# Mutating a nanobody against a SUKH-4 immunity protein

The target was a SUKH-4 immunity protein from Micromonosporaceae. Its binding site combined two helical stretches, the short loop between them and a neighbouring surface of strands.

Target sequence: MWTLHRRDDGQTIADLVVTGGNFPWLDARVQPRDGLAEFRPLFAEQLRLLDGGSDAESWDRAYGAVRNAVTLRYPEGDEAPEFILHISGDAAWWRWNDEPTDQEDD

Starting nanobody sequence: EVQLVESGGGLVQPGGSLRLSCTASGMDFDSLRMGWYRQAPGNQRELAATISLYDRLNYADSVKGRFTISRDKNTVYLQMNSLKPEDTAVYYCHLLSYDFRVGSYDYWGQGTQVTVSS

The predicted pose of the binder on its target:
């Protein structure tokens, strides 16, 4: 079971129960825990900008707020180094990269 | 490099129809949103229609009910029906992509002219 965590203290704020996928994306039902409600406005703003036709810079800013607030963990408990995650209501979908961002340009 | 190629523009009489297409190439295709924006002479570029992941749609009020956006793989289509002179514009294909290393990018096609006149 994938889990969502508050970055500041590592508290689990949601369980993500995988329901399917559309490669490279996974779909899940969100099981909220204490603390998720605090972050719902960030996810809502990210998605509102995306669907509303925002430019890349505006969307990156909204997504950066999500990345700075939460972490995504694999079922085995390790953090995904890179992810893009959307939450709307009881649904979530994300993709990830197992490798951290390079320290050097390739 | 990412390339967006539009086609399907042209001259049409009021009430007529056109179908635009846009094919994206040059990337592992991981778009967050594709669609069309349009720019008439003397105006700013405006959103006409977009399609996001999971077929989430957005239309400008001025085209709702007349335009239909759809997607097949890396190609997005805009079916334009009941065309009016005020639809005359250059239509630009747009892609919002995301890359974990560099972030999001806006990509734009070269534009295709749509002219609606009697």
């Amino acid at each position: 079971m994938w889990t969502l965590h508050r970055r500041d203290d590592g508290q689990t704020i949601a369980d993500l129960v995988v329901t399917g996928g559309n490669f490279p994306w996974l779909d899940a039902r969100v099981q909220p825990r204490d603390g998720l409600a605090e972050f719902r406005p960030l996810f809502a703003e990210q998605l509102r900008l995306l669907d509303g036709g925002s430019d890349a810079e505006s969307w990156d800013r909204a997504y950066g707020a999500v990345r700075n607030a939460v972490t995504l963990r694999y079922p085995e408990g390790d953090e995904a180094p890179e992810f893009i995650l959307h939450i709307s209501g009881d649904a979530a979908w994300w993709r990830w990269n197992d490798e951290p961002t390079d320290q050097e340009d390739d | 490099e990412v390339q967006l190629v539009e086609s399907g523009g042209g001259l049409v009489q009021p009430g007529g129809s056109l179908r635009l297409s846009c094919t994206a190439s040059g990337m592992d295709f991981d778009s967050l949103r594709m669609g069309w924006y349009r720019q008439a002479p003397g105006n700013q570029r405006e959103l006409a229609a977009t399609i996001s992941l999971y077929d989430r749609l957005n239309y400008a009020d001025s085209v709702k009910g007349r335009f239909t956006i759809s997607r097949d793989k890396n190609t997005v289509y805009l079916q334009m029906n009941s065309l009016k002179p005020e639809d005359t514009a250059v239509y630009y294909c747009h892609l919002l992509s995301y890359d974990f290393r560099v972030g999001s990018y806006d990509y734009w096609g070269q534009g295709t002219q749509v002219t609606v006149s009697s």

On the target, helical L50, W59 and Y63 and strand residues W25, I84, H86 and W93 offered a largely hydrophobic surface, accompanied by charged D51, D60 and R95. The stretch from G53 to A56 exposed backbone for hydrogen bonding. Numbering runs sequentially along each chain, without an antibody scheme.

All structures and binding outcomes here were predictions, with no experimental measurements behind them. Each mutant was made from the best design so far, called the parent.

## S to N at 52, Y to R at 98, R to N at 101

After S to N at position 52, Y to R at 98 and R to N at 101, the binder was predicted to hold the target far more loosely than the parent did. The mutant could not be placed reliably. In the parent, S52 had hydrogen-bonded to target D51, Y98 had rested against target W59, Y63 and I84, and R101 had lacked a steady partner. Putting a charge into that hydrophobic patch was plausibly costly, but no mutation was tested alone. None was kept.

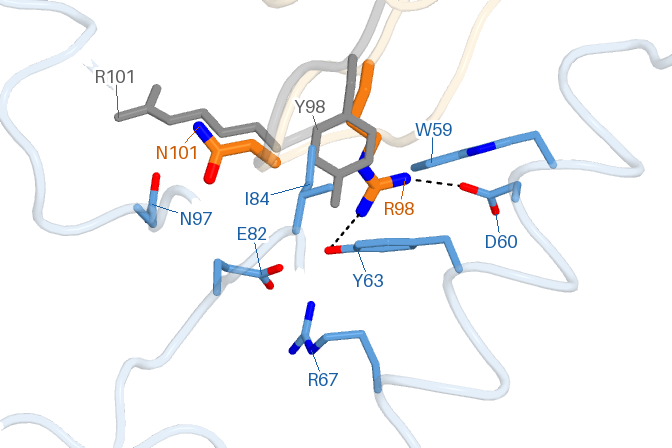
Y to R at 98 and R to N at 101 near target W59, Y63 and I84, with old side chains gray, new ones orange and target residues blue. Here and below, any dashes link polar atoms that lie close in one sampled model; the text goes by what most predictions agree on, which may be fewer bonds.

## D to E at 30, S to D at 52, Y to D at 54

Versus the parent, the mutant with D to E at position 30, S to D at 52 and Y to D at 54 was predicted to bind far worse, and was dropped. The original residues had formed a salt bridge with target R95 and hydrogen bonds with target D51 and D27, respectively. No trustworthy pose emerged, so repulsion between the new aspartates and those target acids was only an inference.

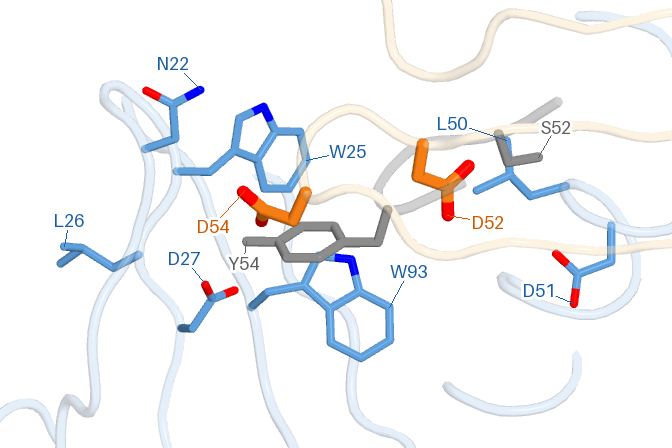
Y to D at 54 and S to D at 52 near target D27, D51 and W93.

## Y to V at 98

It seemed from the modelling that the mutant with Y to V at position 98 bound far less strongly than the parent. Valine reached only target I84, losing W59 and Y63. Binder R33 also lost its packing against target L50, and binder S52 its bond to target D51. A small branched side chain probably could not span the patch, and tyrosine stayed.

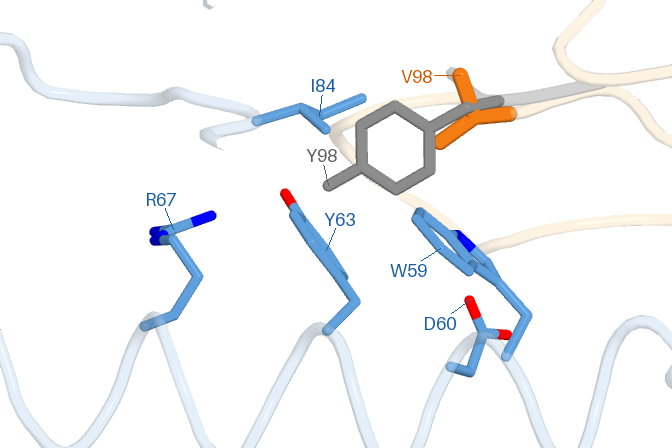
Y to V at 98 near target W59, Y63 and I84.

## L to F at 53, L to P at 96, G to E at 103

Introducing L to F at position 53, L to P at 96 and G to E at 103 brought a large decline in predicted binding. The parent's leucines had touched target W25 and A56, respectively, while its glycine had grazed target D60. Proline may have distorted the base of CDR3, or glutamate repelled D60, but without a dependable pose the cause stayed open. The parent was retained.

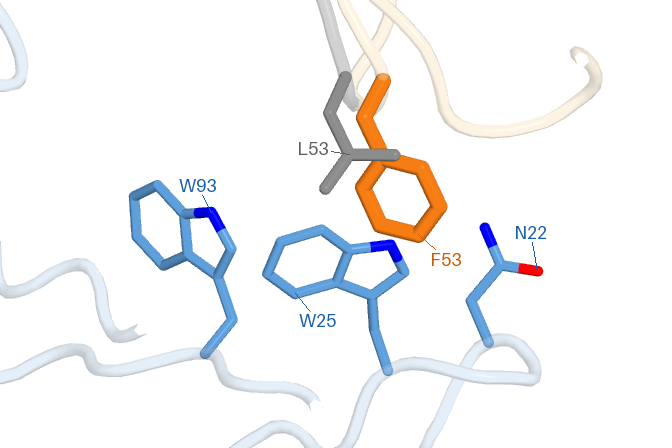
L to F at 53, laid onto the parent's pose, near target N22, W25 and W93.

## D to P at 30, R to Y at 56, Y to F at 98

The mutant with D to P at position 30, R to Y at 56 and Y to F at 98, set against the parent, was a far weaker predicted binder and was discarded. Its F98 preserved the ring's packing partners. However, binder P30 and Y56 now lay against target P24 and W93, giving up salt bridges to target R95 and D51. Those lost charge pairs were plausible causes, though the missing tyrosine hydroxyl could also have mattered.

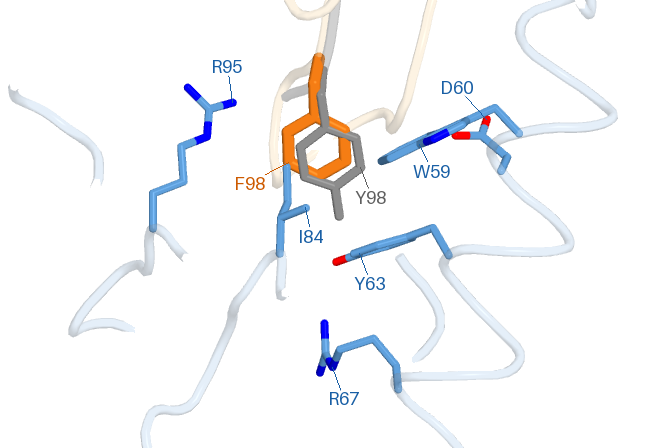
Y to F at 98 near target W59, Y63, R67 and I84.

## S to A at 104

After S to A at position 104, the binder was predicted to hold the target more tightly than the parent did. Serine had touched target A56 and bonded to target D60 through both side chain and backbone. Alanine kept the backbone bond and nestled against target A56, W59 and D60, suggesting that a methyl group suited this spot better than a hydroxyl that must shed water. Elsewhere, binder D30 gained contact with target P24, and binder L32 lost target L50. This mutant became the parent.

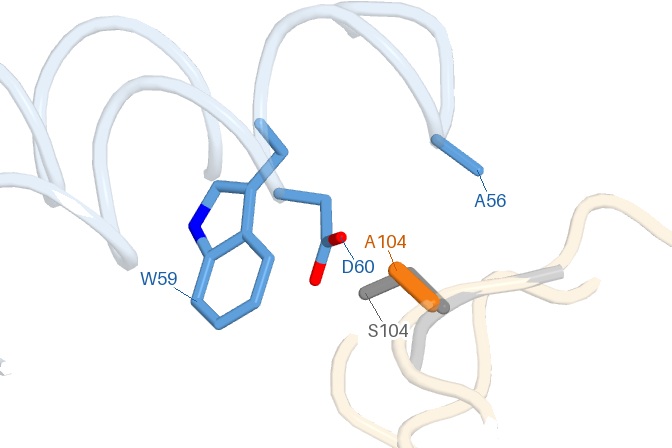
S to A at 104 near target A56, W59 and D60.

## D to R at 106

Versus the parent, the mutant with D to R at position 106 was computed to bind far worse. Aspartate had sat against target D55 and A56 and hydrogen-bonded to the A56 backbone. Arginine only brushed this stretch, although binder L32 regained target L50. A positive charge near target D55 might look attractive, but it apparently could not replace an acceptor for the backbone bond. Aspartate stayed.

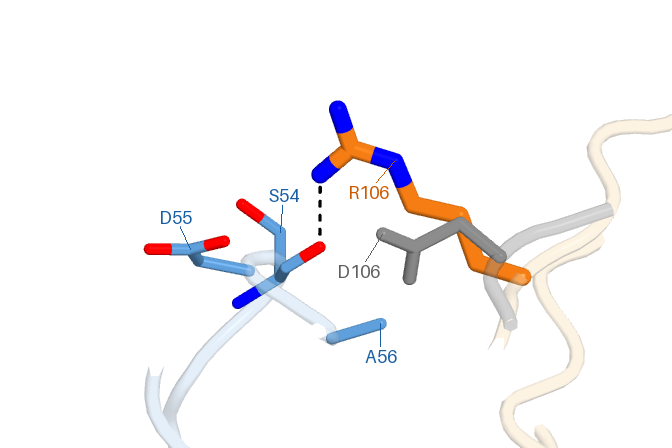
D to R at 106 near target S54, D55 and A56.

## F to A at 29

It seemed from the prediction that the mutant with F to A at position 29 bound about as strongly as the parent. Neither side chain made lasting contact with the target, which probably explained why this CDR1 position could spare a whole ring. The mutation was not carried forward.

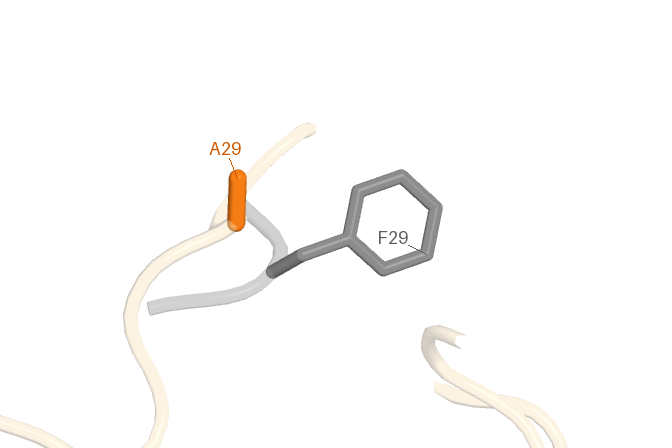
F to A at 29, with no target residue close enough to draw.

## L to T at 57

Introducing L to T at position 57 produced no real shift in predicted binding. Neither residue engaged the target steadily. The backbone bond from binder A104 to target D60 disappeared without evident cost, suggesting that it was dispensable. The parent was unchanged.

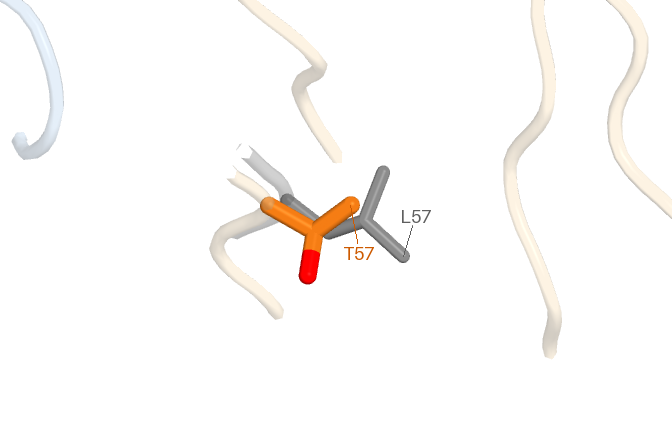
L to T at 57, with no target residue within drawing range.

## S to T at 52, Y to F at 54, V to T at 102

The mutant with S to T at position 52, Y to F at 54 and V to T at 102, set against the parent, was a roughly equivalent predicted binder. Its T52 exchanged a hydrogen bond to target D51 for packing against target L50. Its F54 lost the bond to target D27, kept W93 and added W25, L50 and H86. Binder position 102 had no steady partner either way. New hydrophobic contact may have balanced the lost polar bonds, and the parent stayed.

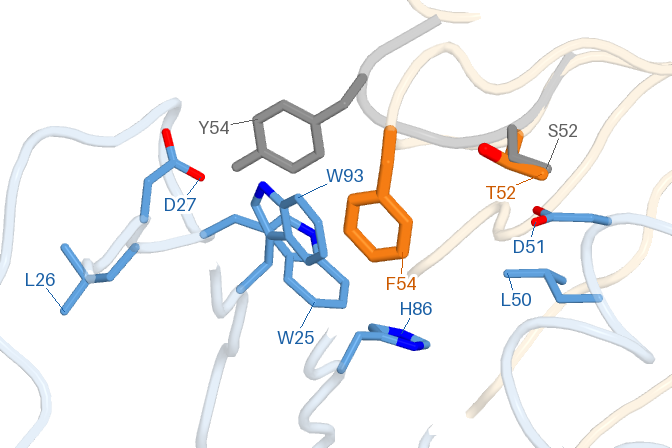
Y to F at 54 and S to T at 52 near target W25, L50, H86 and W93.

## L to Y at 53, Y to N at 54, Y to G at 98

After L to Y at position 53, Y to N at 54 and Y to G at 98, the modelled binder held on far more loosely than the parent. Its Y53 reached beyond target W25 to W93 and bonded to target D27 and the N22 backbone, while its N54 scarcely met D27 and its S52 lost target D51. Glycine at 98 gave up the packing against target W59, Y63 and I84. That loss echoed the valine mutant, although the other mutations may have contributed. All were dropped.

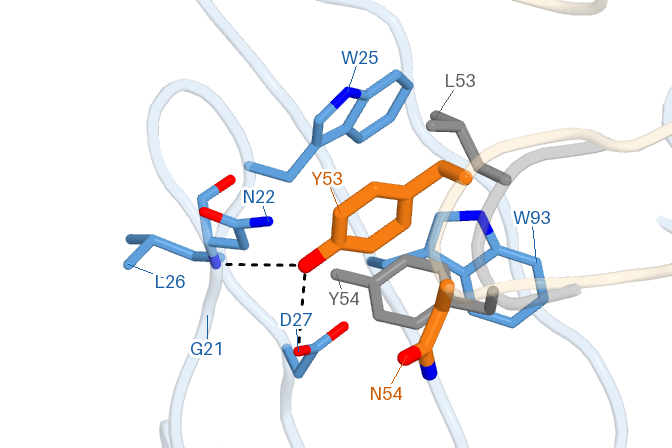
L to Y at 53 and Y to N at 54 near target N22, W25, D27 and W93.

## L to Y at 32, S to T at 52, Y to F at 54

Versus the parent, the mutant with L to Y at position 32, S to T at 52 and Y to F at 54 was predicted to bind better. Leucine had touched target W25, W59 and I84. Tyrosine kept these, added target L50 and H86, and hydrogen-bonded to H86. Binder T52 and F54 again traded hydrogen bonds for packing, while binder D30 lost target P24 and binder Y98 lost a backbone bond to target R95.

The mutations at 52 and 54 had been neutral alongside the noncontacting change at 102, so the gain probably came from binder Y32, at least in their company. Its ring could fill hydrophobic space while its hydroxyl found a polar partner. This mutant became the parent.

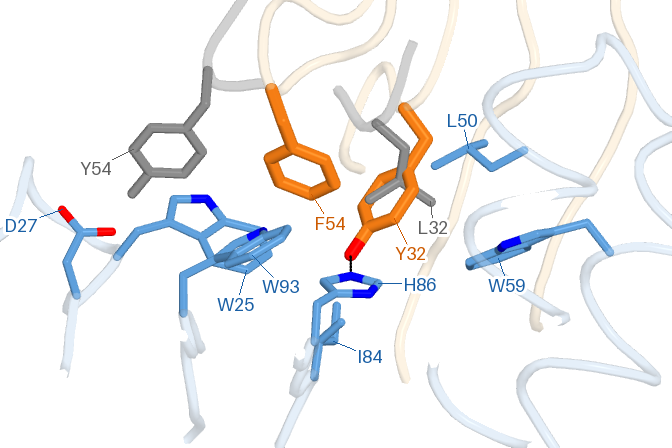
L to Y at 32 and Y to F at 54 near target W25, L50, W59 and H86.

## D to F at 106

It seemed from the modelling that the mutant with D to F at position 106 bound far less strongly than the parent. The ring lay along target G53 to A56 but could not bond to the A56 backbone. Binder R33 switched its backbone bonding from target S54 to L49 and G53, and binder Y32 lost its bond to target H86. Broader contact apparently did not repay these disturbances, and the mutation was dropped.

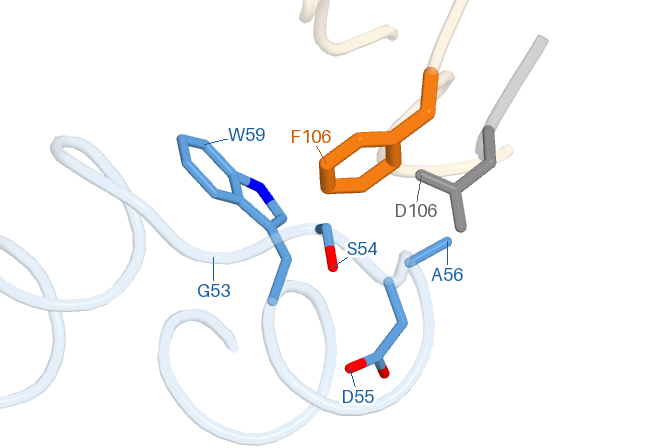
D to F at 106 near target G53, S54, D55 and A56.

## D to E at 106

Introducing D to E at position 106 gave a decline in predicted binding. Glutamate kept the charge but only skimmed target D55 and A56, without the backbone bond, and binder L96 lost contact with target L50. The extra methylene probably put the carboxylate out of position, so aspartate was retained.

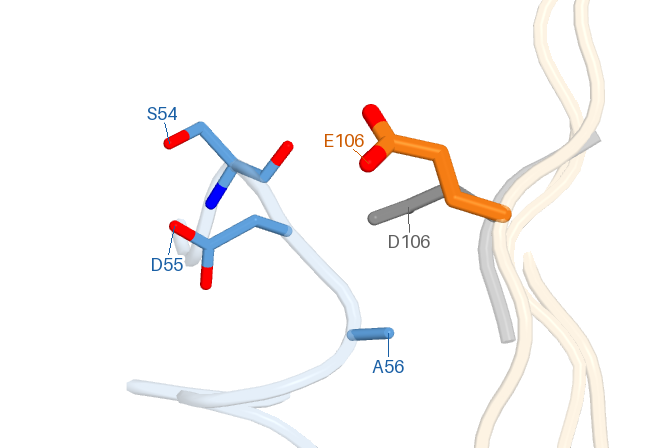
D to E at 106 near target S54, D55 and A56.

## D to A at 106

The mutant with D to A at position 106, set against the parent, was a far weaker predicted binder. Alanine removed a like charge beside target D55, but hardly reached target A56 and made no bond to it. Binder Y32 also lost its bond to target H86, and binder L96 its contact with target L50. Aspartate's hydrogen bond appeared to outweigh any repulsion, and the parent stood.

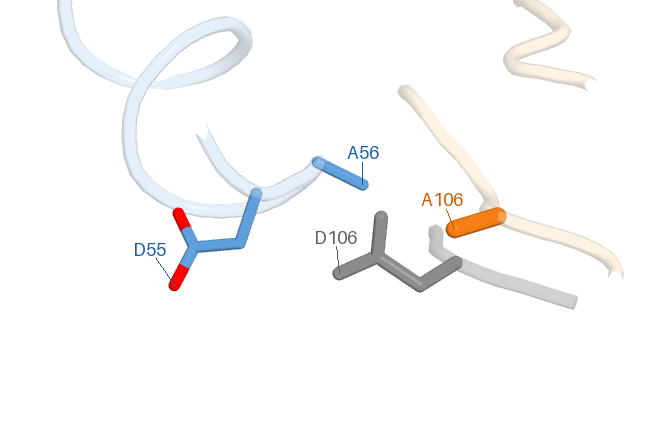
D to A at 106 near target D55 and A56.

## F to I at 100

After F to I at position 100, the binder was expected to hold on about as tightly as the parent. Phenylalanine had covered target E82 to I84 and R95 to N97. Isoleucine kept only E82 and I84, and binder Y32 lost target I84. The contacts did not explain why this cost so little. The mutation was not adopted.

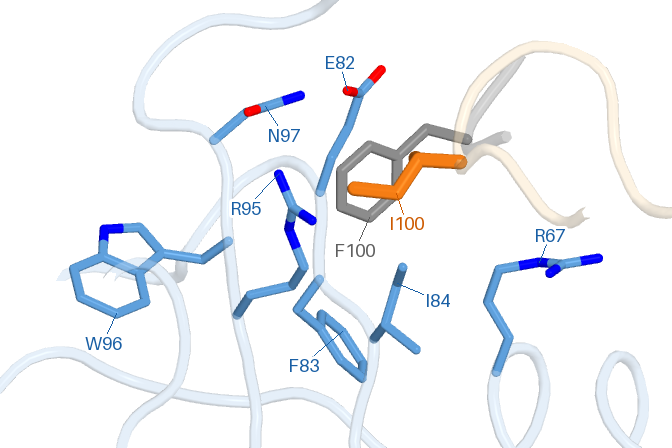
F to I at 100 near target E82, I84, R95 and N97.

## The resulting design and what the predictions favored

The best design carried L to Y at position 32, S to T at 52, Y to F at 54 and S to A at 104. It was predicted to bind far better than the starting nanobody, with a confidently modelled interface.

Final sequence: EVQLVESGGGLVQPGGSLRLSCTASGMDFDSYRMGWYRQAPGNQRELAATITLFDRLNYADSVKGRFTISRDKNTVYLQMNSLKPEDTAVYYCHLLSYDFRVGAYDYWGQGTQVTVSS

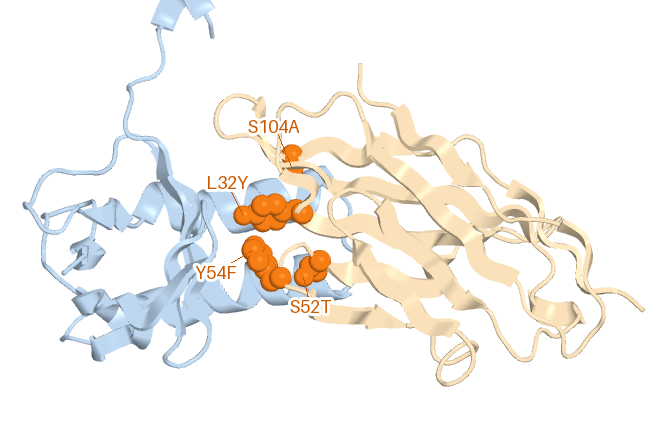
The whole final complex, with the target pale blue, the binder pale orange and side chains that differ from the start as orange spheres.

The predictions favored aromatic side chains over the target's hydrophobic surface. In the final model, binder Y98 covered target W59, Y63 and I84 and bonded to R67, while binder Y32 spanned target W25, L50, W59 and I84 and bonded to H86. Alanine was preferred to serine at binder position 104, and aspartate to every replacement at 106, probably for its fit to the target backbone. Binder R33, Y37 and N58 supplied further bonds to that backbone, though they were never varied.

Binder positions 52 and 54 accepted either the hydrogen-bonding pair or the more hydrophobic one, and 29, 57 and 100 tolerated the substitutions tried. The predictions argued against shrinking binder Y98 or replacing D106, even with glutamate. More tentatively, because those mutations came in groups, they disfavored placing acids opposite target D27 and D51, putting proline at binder position 96, and giving up the salt bridges of binder D30 and R56.